A phenylalanine on a strand of the target, a fungal 3'-5' exonuclease domain-containing protein, lay beneath the CDR1 and CDR2 loops of this nanobody. Every structure and binding outcome here was computed rather than measured.

Target: MATVQNYSVVDTIPALSSLISSLNHLPTDPPSLFFDIEGIKLGRHGSISLMSLYVAPQSTTYIIDVHILSAEAFQVADTNNNSLKNILENADIPKVFFNIRNDSDALYSLYSISINGIIDIQLLELAT

Starting nanobody: EVQLVESGGGLVQAGGSLRLSCVASGITVETHIMAWYRQPPGNERDWVATIYDEFIKYADSVKGRFTVSRDNAKNTLYLQMNSLEPEDTATYYCWDLQSKIWGQGTLVTVSS

Computed backbone of the complex, before any changes:
Amino acid sequence: MATVQNYSVVDTIPALSSLISSLNHLPTDPPSLFFDIEGIKLGRHGSISLMSLYVAPQSTTYIIDVHILSAEAFQVADTNNNSLKNILENADIPKVFFNIRNDSDALYSLYSISINGIIDIQLLELAT
Amino acid sequence: EVQLVESGGGLVQAGGSLRLSCVASGITVETHIMAWYRQPPGNERDWVATIYDEFIKYADSVKGRFTVSRDNAKNTLYLQMNSLEPEDTATYYCWDLQSKIWGQGTLVTVSS
Repeated sequence: MATVQNYSVVDTIPALSSLISSLNHLPTDPPSLFFDIEGIKLGRHGSISLMSLYVAPQSTTYIIDVHILSAEAFQVADTNNNSLKNILENADIPKVFFNIRNDSDALYSLYSISINGIIDIQLLELAT
Repeated sequence: EVQLVESGGGLVQAGGSLRLSCVASGITVETHIMAWYRQPPGNERDWVATIYDEFIKYADSVKGRFTVSRDNAKNTLYLQMNSLEPEDTATYYCWDLQSKIWGQGTLVTVSS
């Protein structure tokens, strides 16, 4: 299987829908999804420009261009009616984040996303 | 039984370098989400770096100065620390996310 670190830019709706479909039924122990968010500012005046998503079973980092995709980054559904918003809000899908404190407030106020199932590496907590 | 044993700490002058080791047993570092943390005297434990497969991420305070790596044949995790500063003084711990086991720690003291 692939042993080389790869990344892929996701800046179109078809690419995003394809990525979301590939995230179904991934292992939960250990977590499969590692998020890093850039561009988030405190409170409702911030913006998200990029989201990096490392998918461990695929050994691939996806760079999701939220600046280009805007709200569609979170709302676009795959053929099984899943979306990035659904994944972020699903407590049964563990997601590793590295600094989620103010980022969760921005996600909620900007995109109506109530994140759940978070493992915050800086706080060593599993959010339920 | 999972054990993580850190070593390589010591007294070093500011600007110096140290390499810390974490020898693991009961797990395989190659397939685990491994991390380094540090606890400055009288303070809470702070995250330093995480390594999993080809994914590596560092805390902003150590980027460019610290490098995490591993030797799968020796089942050992490393932290190379360069350009050390007095604020890097701490007990350094390795940690395995999956087993939730900590090492006992190794003390690094950086003098000015």

Numbering is sequential along each chain, with no antibody scheme. That phenylalanine, target Phe34, was covered by binder Ile33, Tyr52 and Phe55. Binder Glu54 lay along target Thr3 to Gln5, and binder Lys57 formed a salt bridge with target Asp36. CDR3 reached target Pro30, Pro31 and Leu124, while the framework met target Phe98 and the Ile121 loop. All mutations were in the binder, each mutant being made from the baseline, the best design so far.

The first mutant carried Tyr52→Trp, Asp53→His and Lys57→Asn, and its predicted binding was far worse. No reliable complex emerged. Neutral asparagine cannot keep the salt bridge to target Asp36, and tryptophan may have crowded target Phe34, but the effects could not be separated.

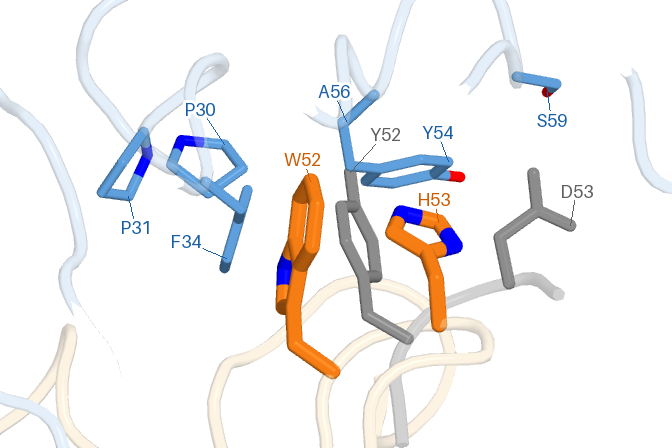
Tyr52→Trp and Asp53→His near target Phe34 and Tyr54, with old side chains gray, new ones orange and target residues blue. In every panel, a dashed line is a polar contact in that particular model; the text follows the consensus of the predictions, so the two can differ.

Predicted binding with Glu30→Ser, Ile33→Val and Glu54→Pro improved, making this the baseline. Binder Pro54 kept the glutamate's contacts, added target Ser59 and made a backbone hydrogen bond to target Gln5, perhaps by stiffening the turn. Binder Val33 still covered target Phe34, position 30 had no lasting contact either way, and binder Tyr52 gained target Pro30.

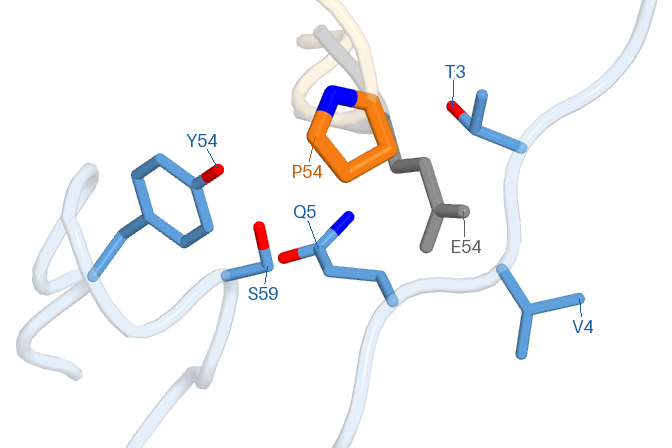
Glu54→Pro beside target Thr3, Val4, Gln5 and Ser59.

Val33→Thr, Tyr52→Lys and Pro54→Gly were predicted to be strongly affinity-reducing. The binder could not be placed with confidence. Polar and charged groups probably suited target Phe34 poorly, and glycine removed the ring that had rested on the target's N-terminal stretch.

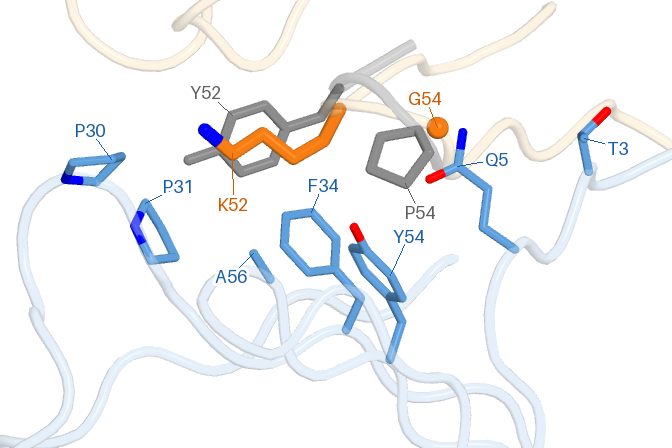
Tyr52→Lys and Pro54→Gly with target Gln5, Phe34 and Ala56.

Against the baseline, His32→Arg, Asp53→Gly and Ile56→Leu gave about equal predicted binding and were not kept. None of the new residues held a steady contact, and the aspartate's packing on target Thr3 disappeared. Gains elsewhere, including a hydrogen bond from binder Gln98 to target Asp29, brought no net benefit.

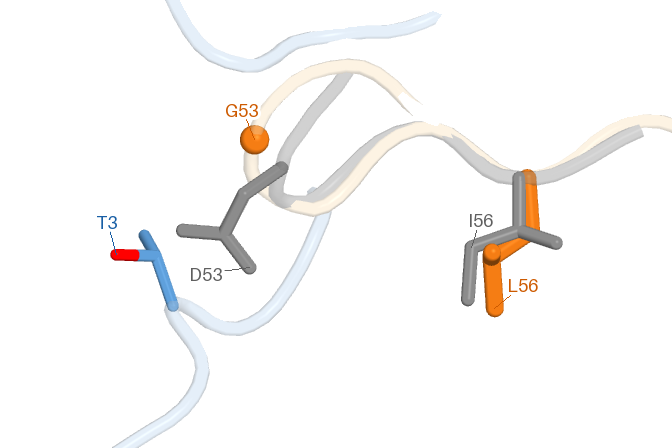
Asp53→Gly and Ile56→Leu with target Thr3.

The Asp53→Gln, Ile56→Arg and Trp95→Gln mutations sharply reduced predicted affinity and left no dependable pose. Since the first two positions had just tolerated other changes, the likeliest cost was losing the tryptophan's broad nonpolar face against target Leu124.

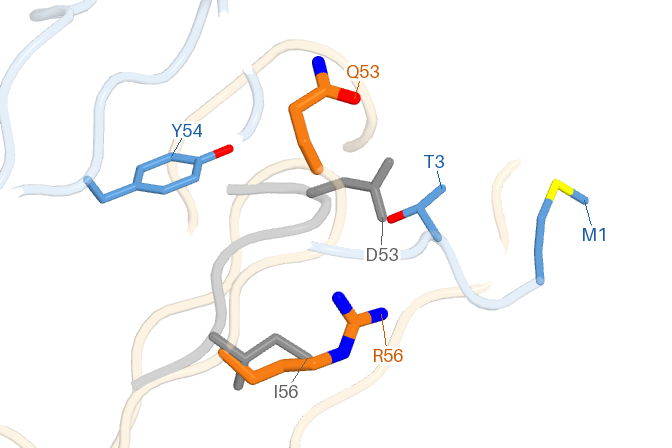
Asp53→Gln and Ile56→Arg laid onto the earlier pose, near target Thr3 and Tyr54.

Next came Asp53→Gly, Pro54→Asn and Phe55→Leu, which improved modelled binding and were all carried forward. Binder Asn54 kept the backbone bond to target Gln5 and added hydrogen bonds to target Tyr54 and the backbones of target Val4 and Ser59. An amide both donates and accepts, which plausibly suited this exposed main chain. Binder Leu55 packed on target Phe34, Tyr54 and Phe98, as the phenylalanine had.

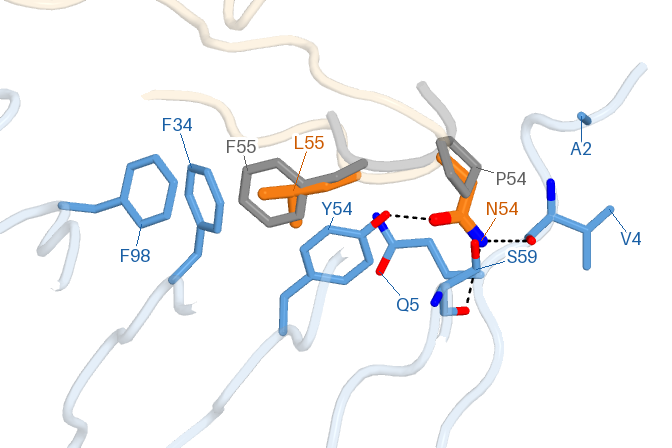
Pro54→Asn and Phe55→Leu among target Val4, Phe34, Tyr54 and Ser59.

Binding with Asn54→Leu, Lys57→Gln and Leu97→Ser was predicted to be much weaker. No trustworthy complex was found. The mutant gave up the hydrogen-bonding amide, the charge facing target Asp36 and the leucine on target Pro31, any of which could have mattered.

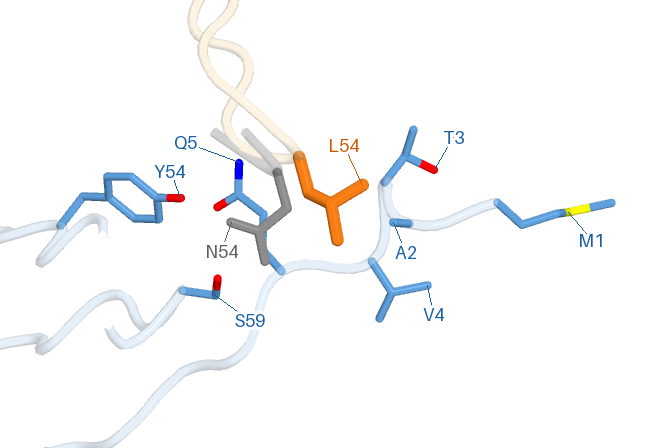
Asn54→Leu laid onto the earlier pose, beside target Val4, Gln5 and Ser59.

For Gly53→Met, Asn54→Trp and Leu55→Ala, the prediction was a large loss of affinity. The pose was uncertain. Bulky side chains may not have fitted the turn, and alanine was probably too short to reach the target aromatics that leucine had touched.

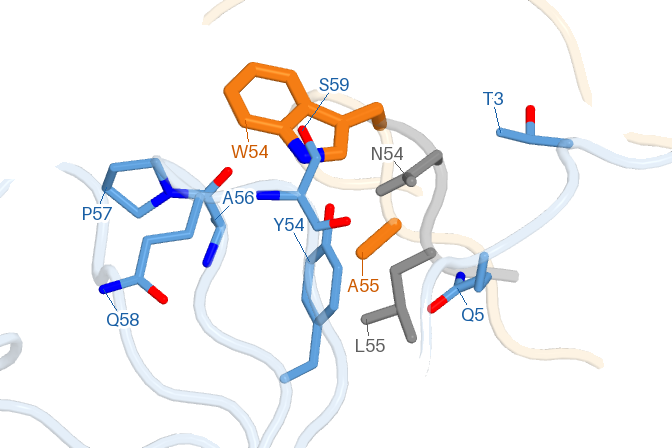
Asn54→Trp and Leu55→Ala near target Gln5, Tyr54 and Ser59.

Compared with the baseline, Tyr52→Phe, Asn54→Glu and Leu97→Tyr were computed to bind worse. Binder Phe52 kept the tyrosine's partners and binder Tyr97 added target Ile119. However, binder Glu54 bonded only through its backbone, losing target Val4 and Ser59, and binder Val33 left target Phe34. Those losses seem the likelier cause.

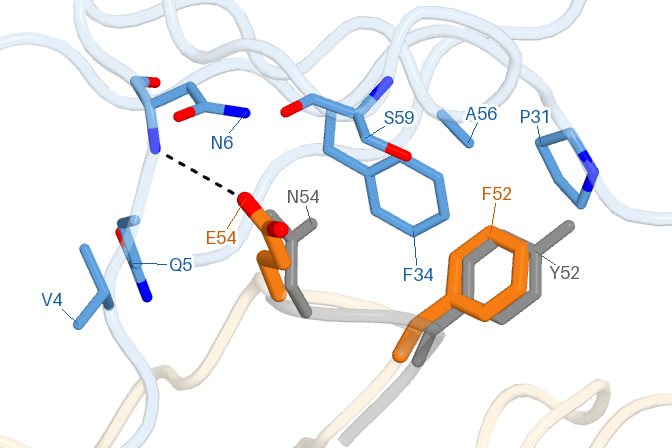
Asn54→Glu and Tyr52→Phe with target Val4, Gln5, Phe34 and Ser59.

The Tyr52→Phe, Leu97→Asp and Lys100→Ala mutations greatly lowered expected affinity. The binder shifted: its Phe52 moved toward target Tyr54 and Phe98, its Asp97 left target Pro31 for Leu124, and its Ala100 lacked the lysine's packing on target Leu126. Binder Asn54 lost bonds to target Gln5 and Tyr54. A carboxylate facing nonpolar proline may have prompted the move.

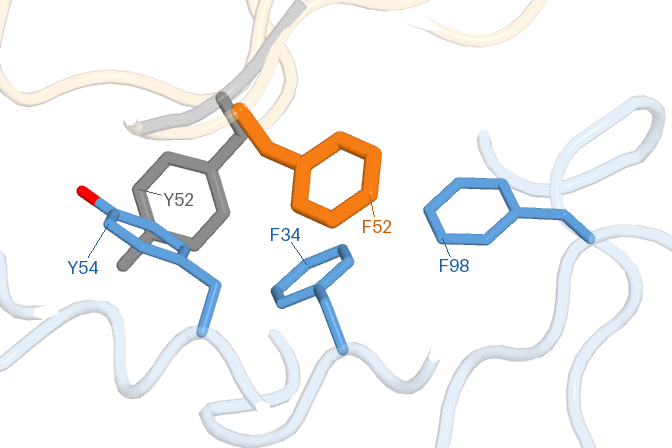
Tyr52→Phe with target Phe34, Tyr54 and Phe98, the old binder laid onto the new pose.

Another mutant combined Thr50→Trp, Asn54→Leu and Gln98→Phe, and predicted binding fell steeply. In a shifted pose, binder position 50 traded target Phe98 for Ile121 and Leu124, binder Leu54 lay on target Gln5, Tyr7 and Thr61, and binder Phe98 added target Ala56. This packing apparently could not replace the asparagine's network or binder Tyr37's lost bond to target Ile121.

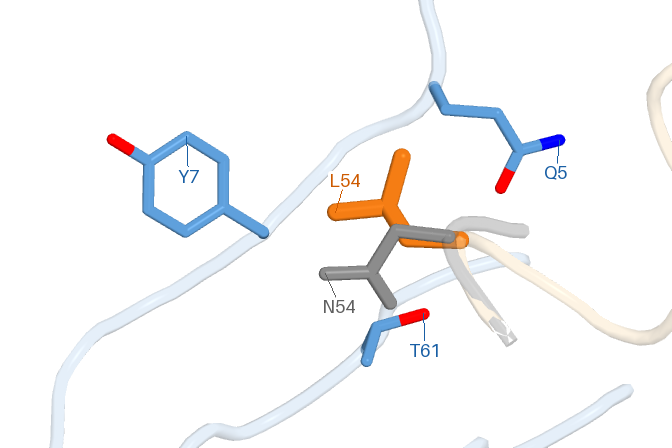
Asn54→Leu with target Gln5, Tyr7 and Thr61, the old binder laid onto the new pose.

Modelled binding with Val33→Ile, Tyr52→Gly and Leu55→Gly worsened greatly, and no convincing pose remained. Isoleucine had served in the starting design, so suspicion falls on the glycines, which stripped side chains from target Phe34 and probably loosened CDR2.

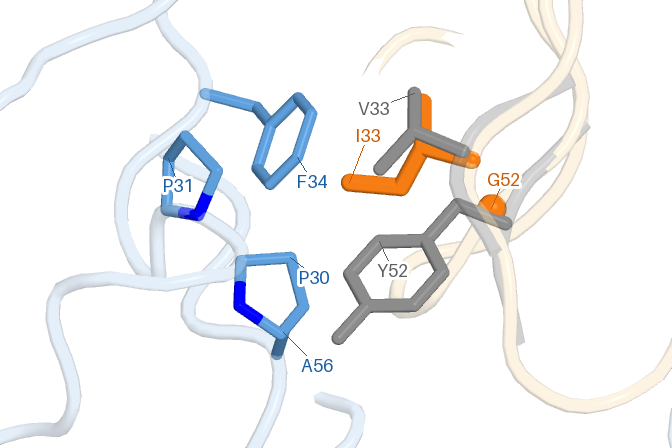
Tyr52→Gly and Val33→Ile laid onto the earlier pose, by target Pro30 and Phe34.

Thr50→Ile, Leu55→Phe and Lys57→Leu came out as severely damaging to predicted affinity. Binder Ile50 added target Ile121, binder Phe55 kept the leucine's partners, and the framework gained hydrogen bonds to target Gln122. Binder Leu57 still touched target Asp36 but could not pair with its charge, which may have outweighed those gains.

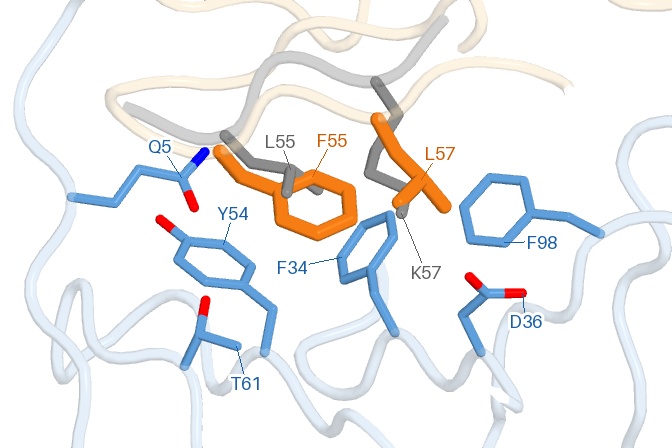
Leu55→Phe and Lys57→Leu with target Phe34, Asp36 and Phe98.

Relative to the baseline, Val33→Trp, Thr50→Ile and Leu55→Met were predicted to bind far worse. Binder Trp33 spread from target Phe34 onto Pro31, Val96, Ile121 and Leu124, possibly displacing its neighbours: binder Leu97 lost target Pro31, and binder Tyr37 and Trp102 lost target Leu124. Binder Met55 kept the aromatic contacts, and binder Ile50 again added target Ile121.

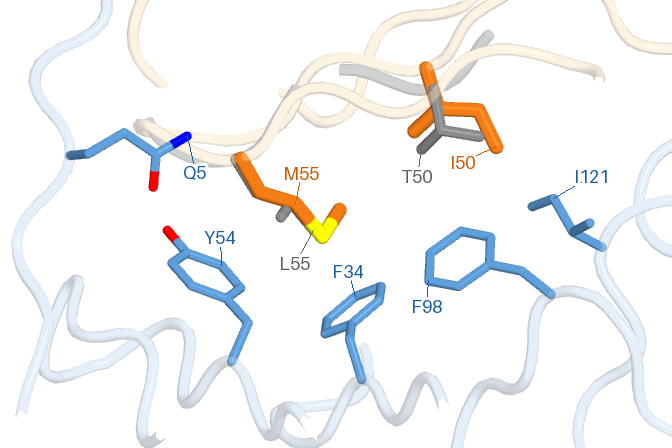
Leu55→Met and Thr50→Ile with target Phe34, Phe98 and Ile121.

The Thr50→Arg, Asn54→Ser and Leu55→Ser mutations cut computed affinity heavily, leaving the binder without a settled position. Arginine and serine brought charge and polarity to positions that had packed on target Phe98, and binder Ser54 was probably too short to reproduce the amide's bonds.

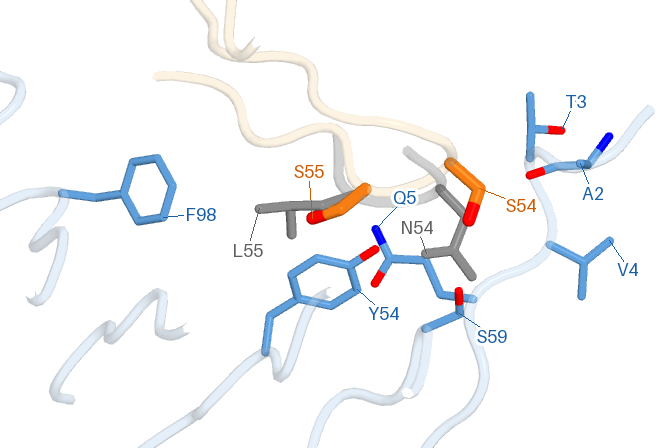
Asn54→Ser and Leu55→Ser laid onto the earlier pose, near target Tyr54, Ser59 and Phe98.

Then came Tyr52→Ile, Asn54→Thr and Gln98→Phe, with much poorer predicted binding. The pose moved, taking binder Ile52 toward target Tyr54 and Phe98, while binder Thr54 only grazed target Gln5 and Thr61. Binder Phe98 added target Ala56, but binder Tyr37 lost its bond to target Ile121. The β-branched residues may have fitted this turn badly.

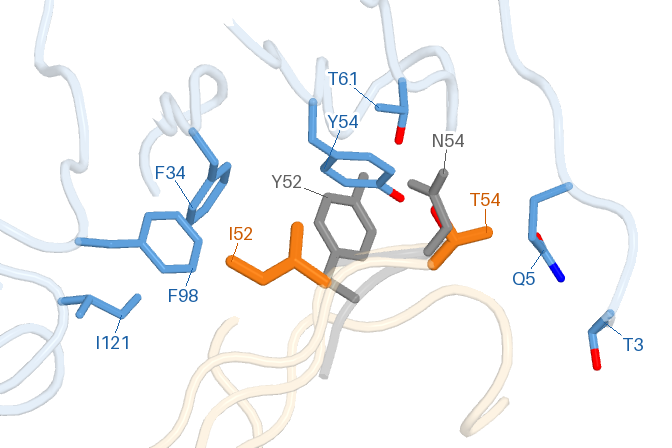
Asn54→Thr and Tyr52→Ile with target Gln5, Phe34 and Tyr54, the old binder laid onto the new pose.

Predicted binding with Tyr52→His, Ile56→Leu and Ser99→Thr improved, giving a new baseline. Binder His52 stayed on target Pro30 and Phe34, let go of target Ala56 and gained a backbone hydrogen bond to target Tyr54. Binder Leu56 touched target Thr3 as isoleucine had, and position 99 still made no steady contact. The smaller ring may have let the backbone settle closer, though histidine was never tested alone.

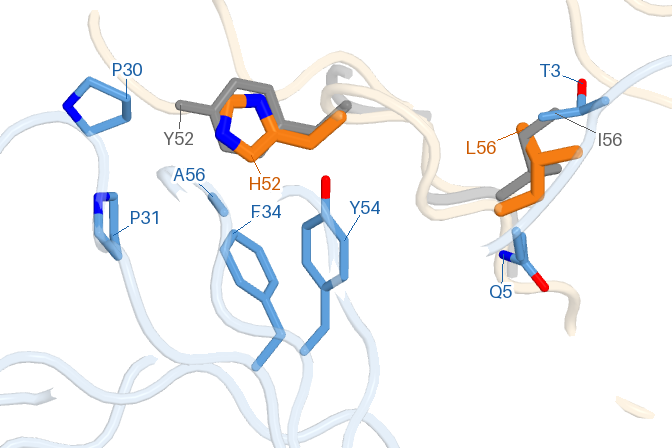
Tyr52→His and Ile56→Leu with target Thr3, Pro30, Phe34 and Tyr54.

For Leu55→Ile, Lys57→Tyr and Trp95→Leu, the prediction was far lower affinity, with no credible complex. Losing the salt bridge to target Asp36 and shrinking the cover over target Leu124 were both plausible causes, and isoleucine's branching may have contributed.

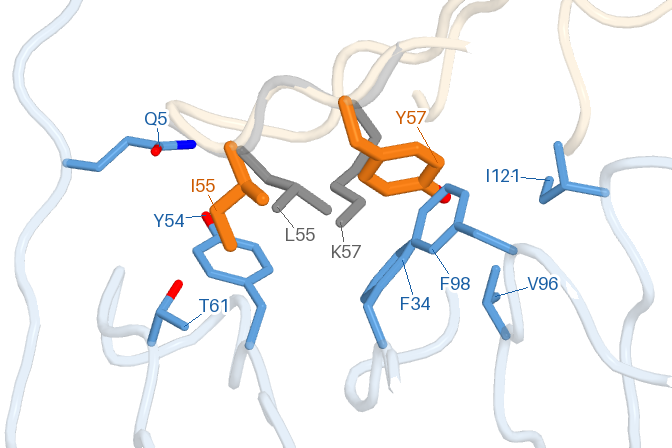
Lys57→Tyr and Leu55→Ile laid onto the earlier pose, near target Phe34, Tyr54 and Phe98.

The best design overall was the baseline carrying His52. It differed from the start by Glu30→Ser, Ile33→Val, Tyr52→His, Asp53→Gly, Glu54→Asn, Phe55→Leu, Ile56→Leu and Ser99→Thr. Its predicted binding was far better than the start's, with moderate confidence in the modelled interface.

Final nanobody: EVQLVESGGGLVQAGGSLRLSCVASGITVSTHVMAWYRQPPGNERDWVATIHGNLLKYADSVKGRFTVSRDNAKNTLYLQMNSLEPEDTATYYCWDLQTKIWGQGTLVTVSS

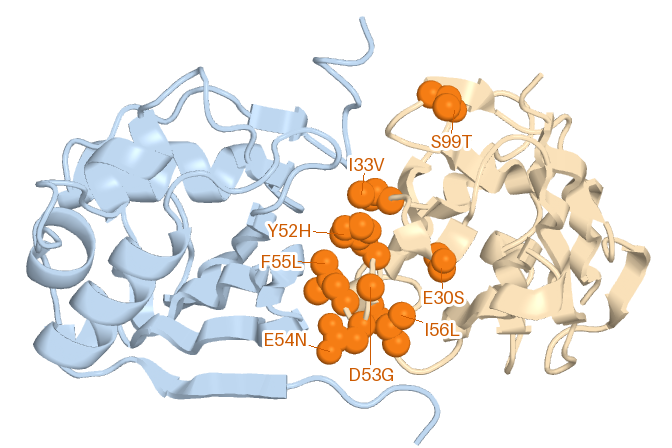
The whole final complex, with the target pale blue, the binder pale orange and side chains that differ from the start as orange spheres.

For this target, the predictions favored an interface carried mainly by CDR2. That meant asparagine at binder position 54 to hydrogen-bond with target Val4, Tyr54 and Ser59, leucine at binder 55 against the aromatic patch, and lysine at binder 57 opposite target Asp36. Over target Phe34 they favored a modest ring at binder 52 and a compact hydrophobe at 33, with the small binder Thr50 beside target Phe98. Support came from framework Tyr37 and Trp47, and from the nonpolar binder Trp95 and Leu97 on target Leu124 and Pro31. Binder positions 30, 32, 53, 56 and 99 accepted some change.

Because the mutations came in groups, the warnings are inferences. The predictions argued against removing the charge at binder 57, replacing its Asn54, putting tiny or polar residues at 55, or adding bulk at 33 and 50. Extra packing did not compensate when the salt bridge or the asparagine's hydrogen bonds were lost.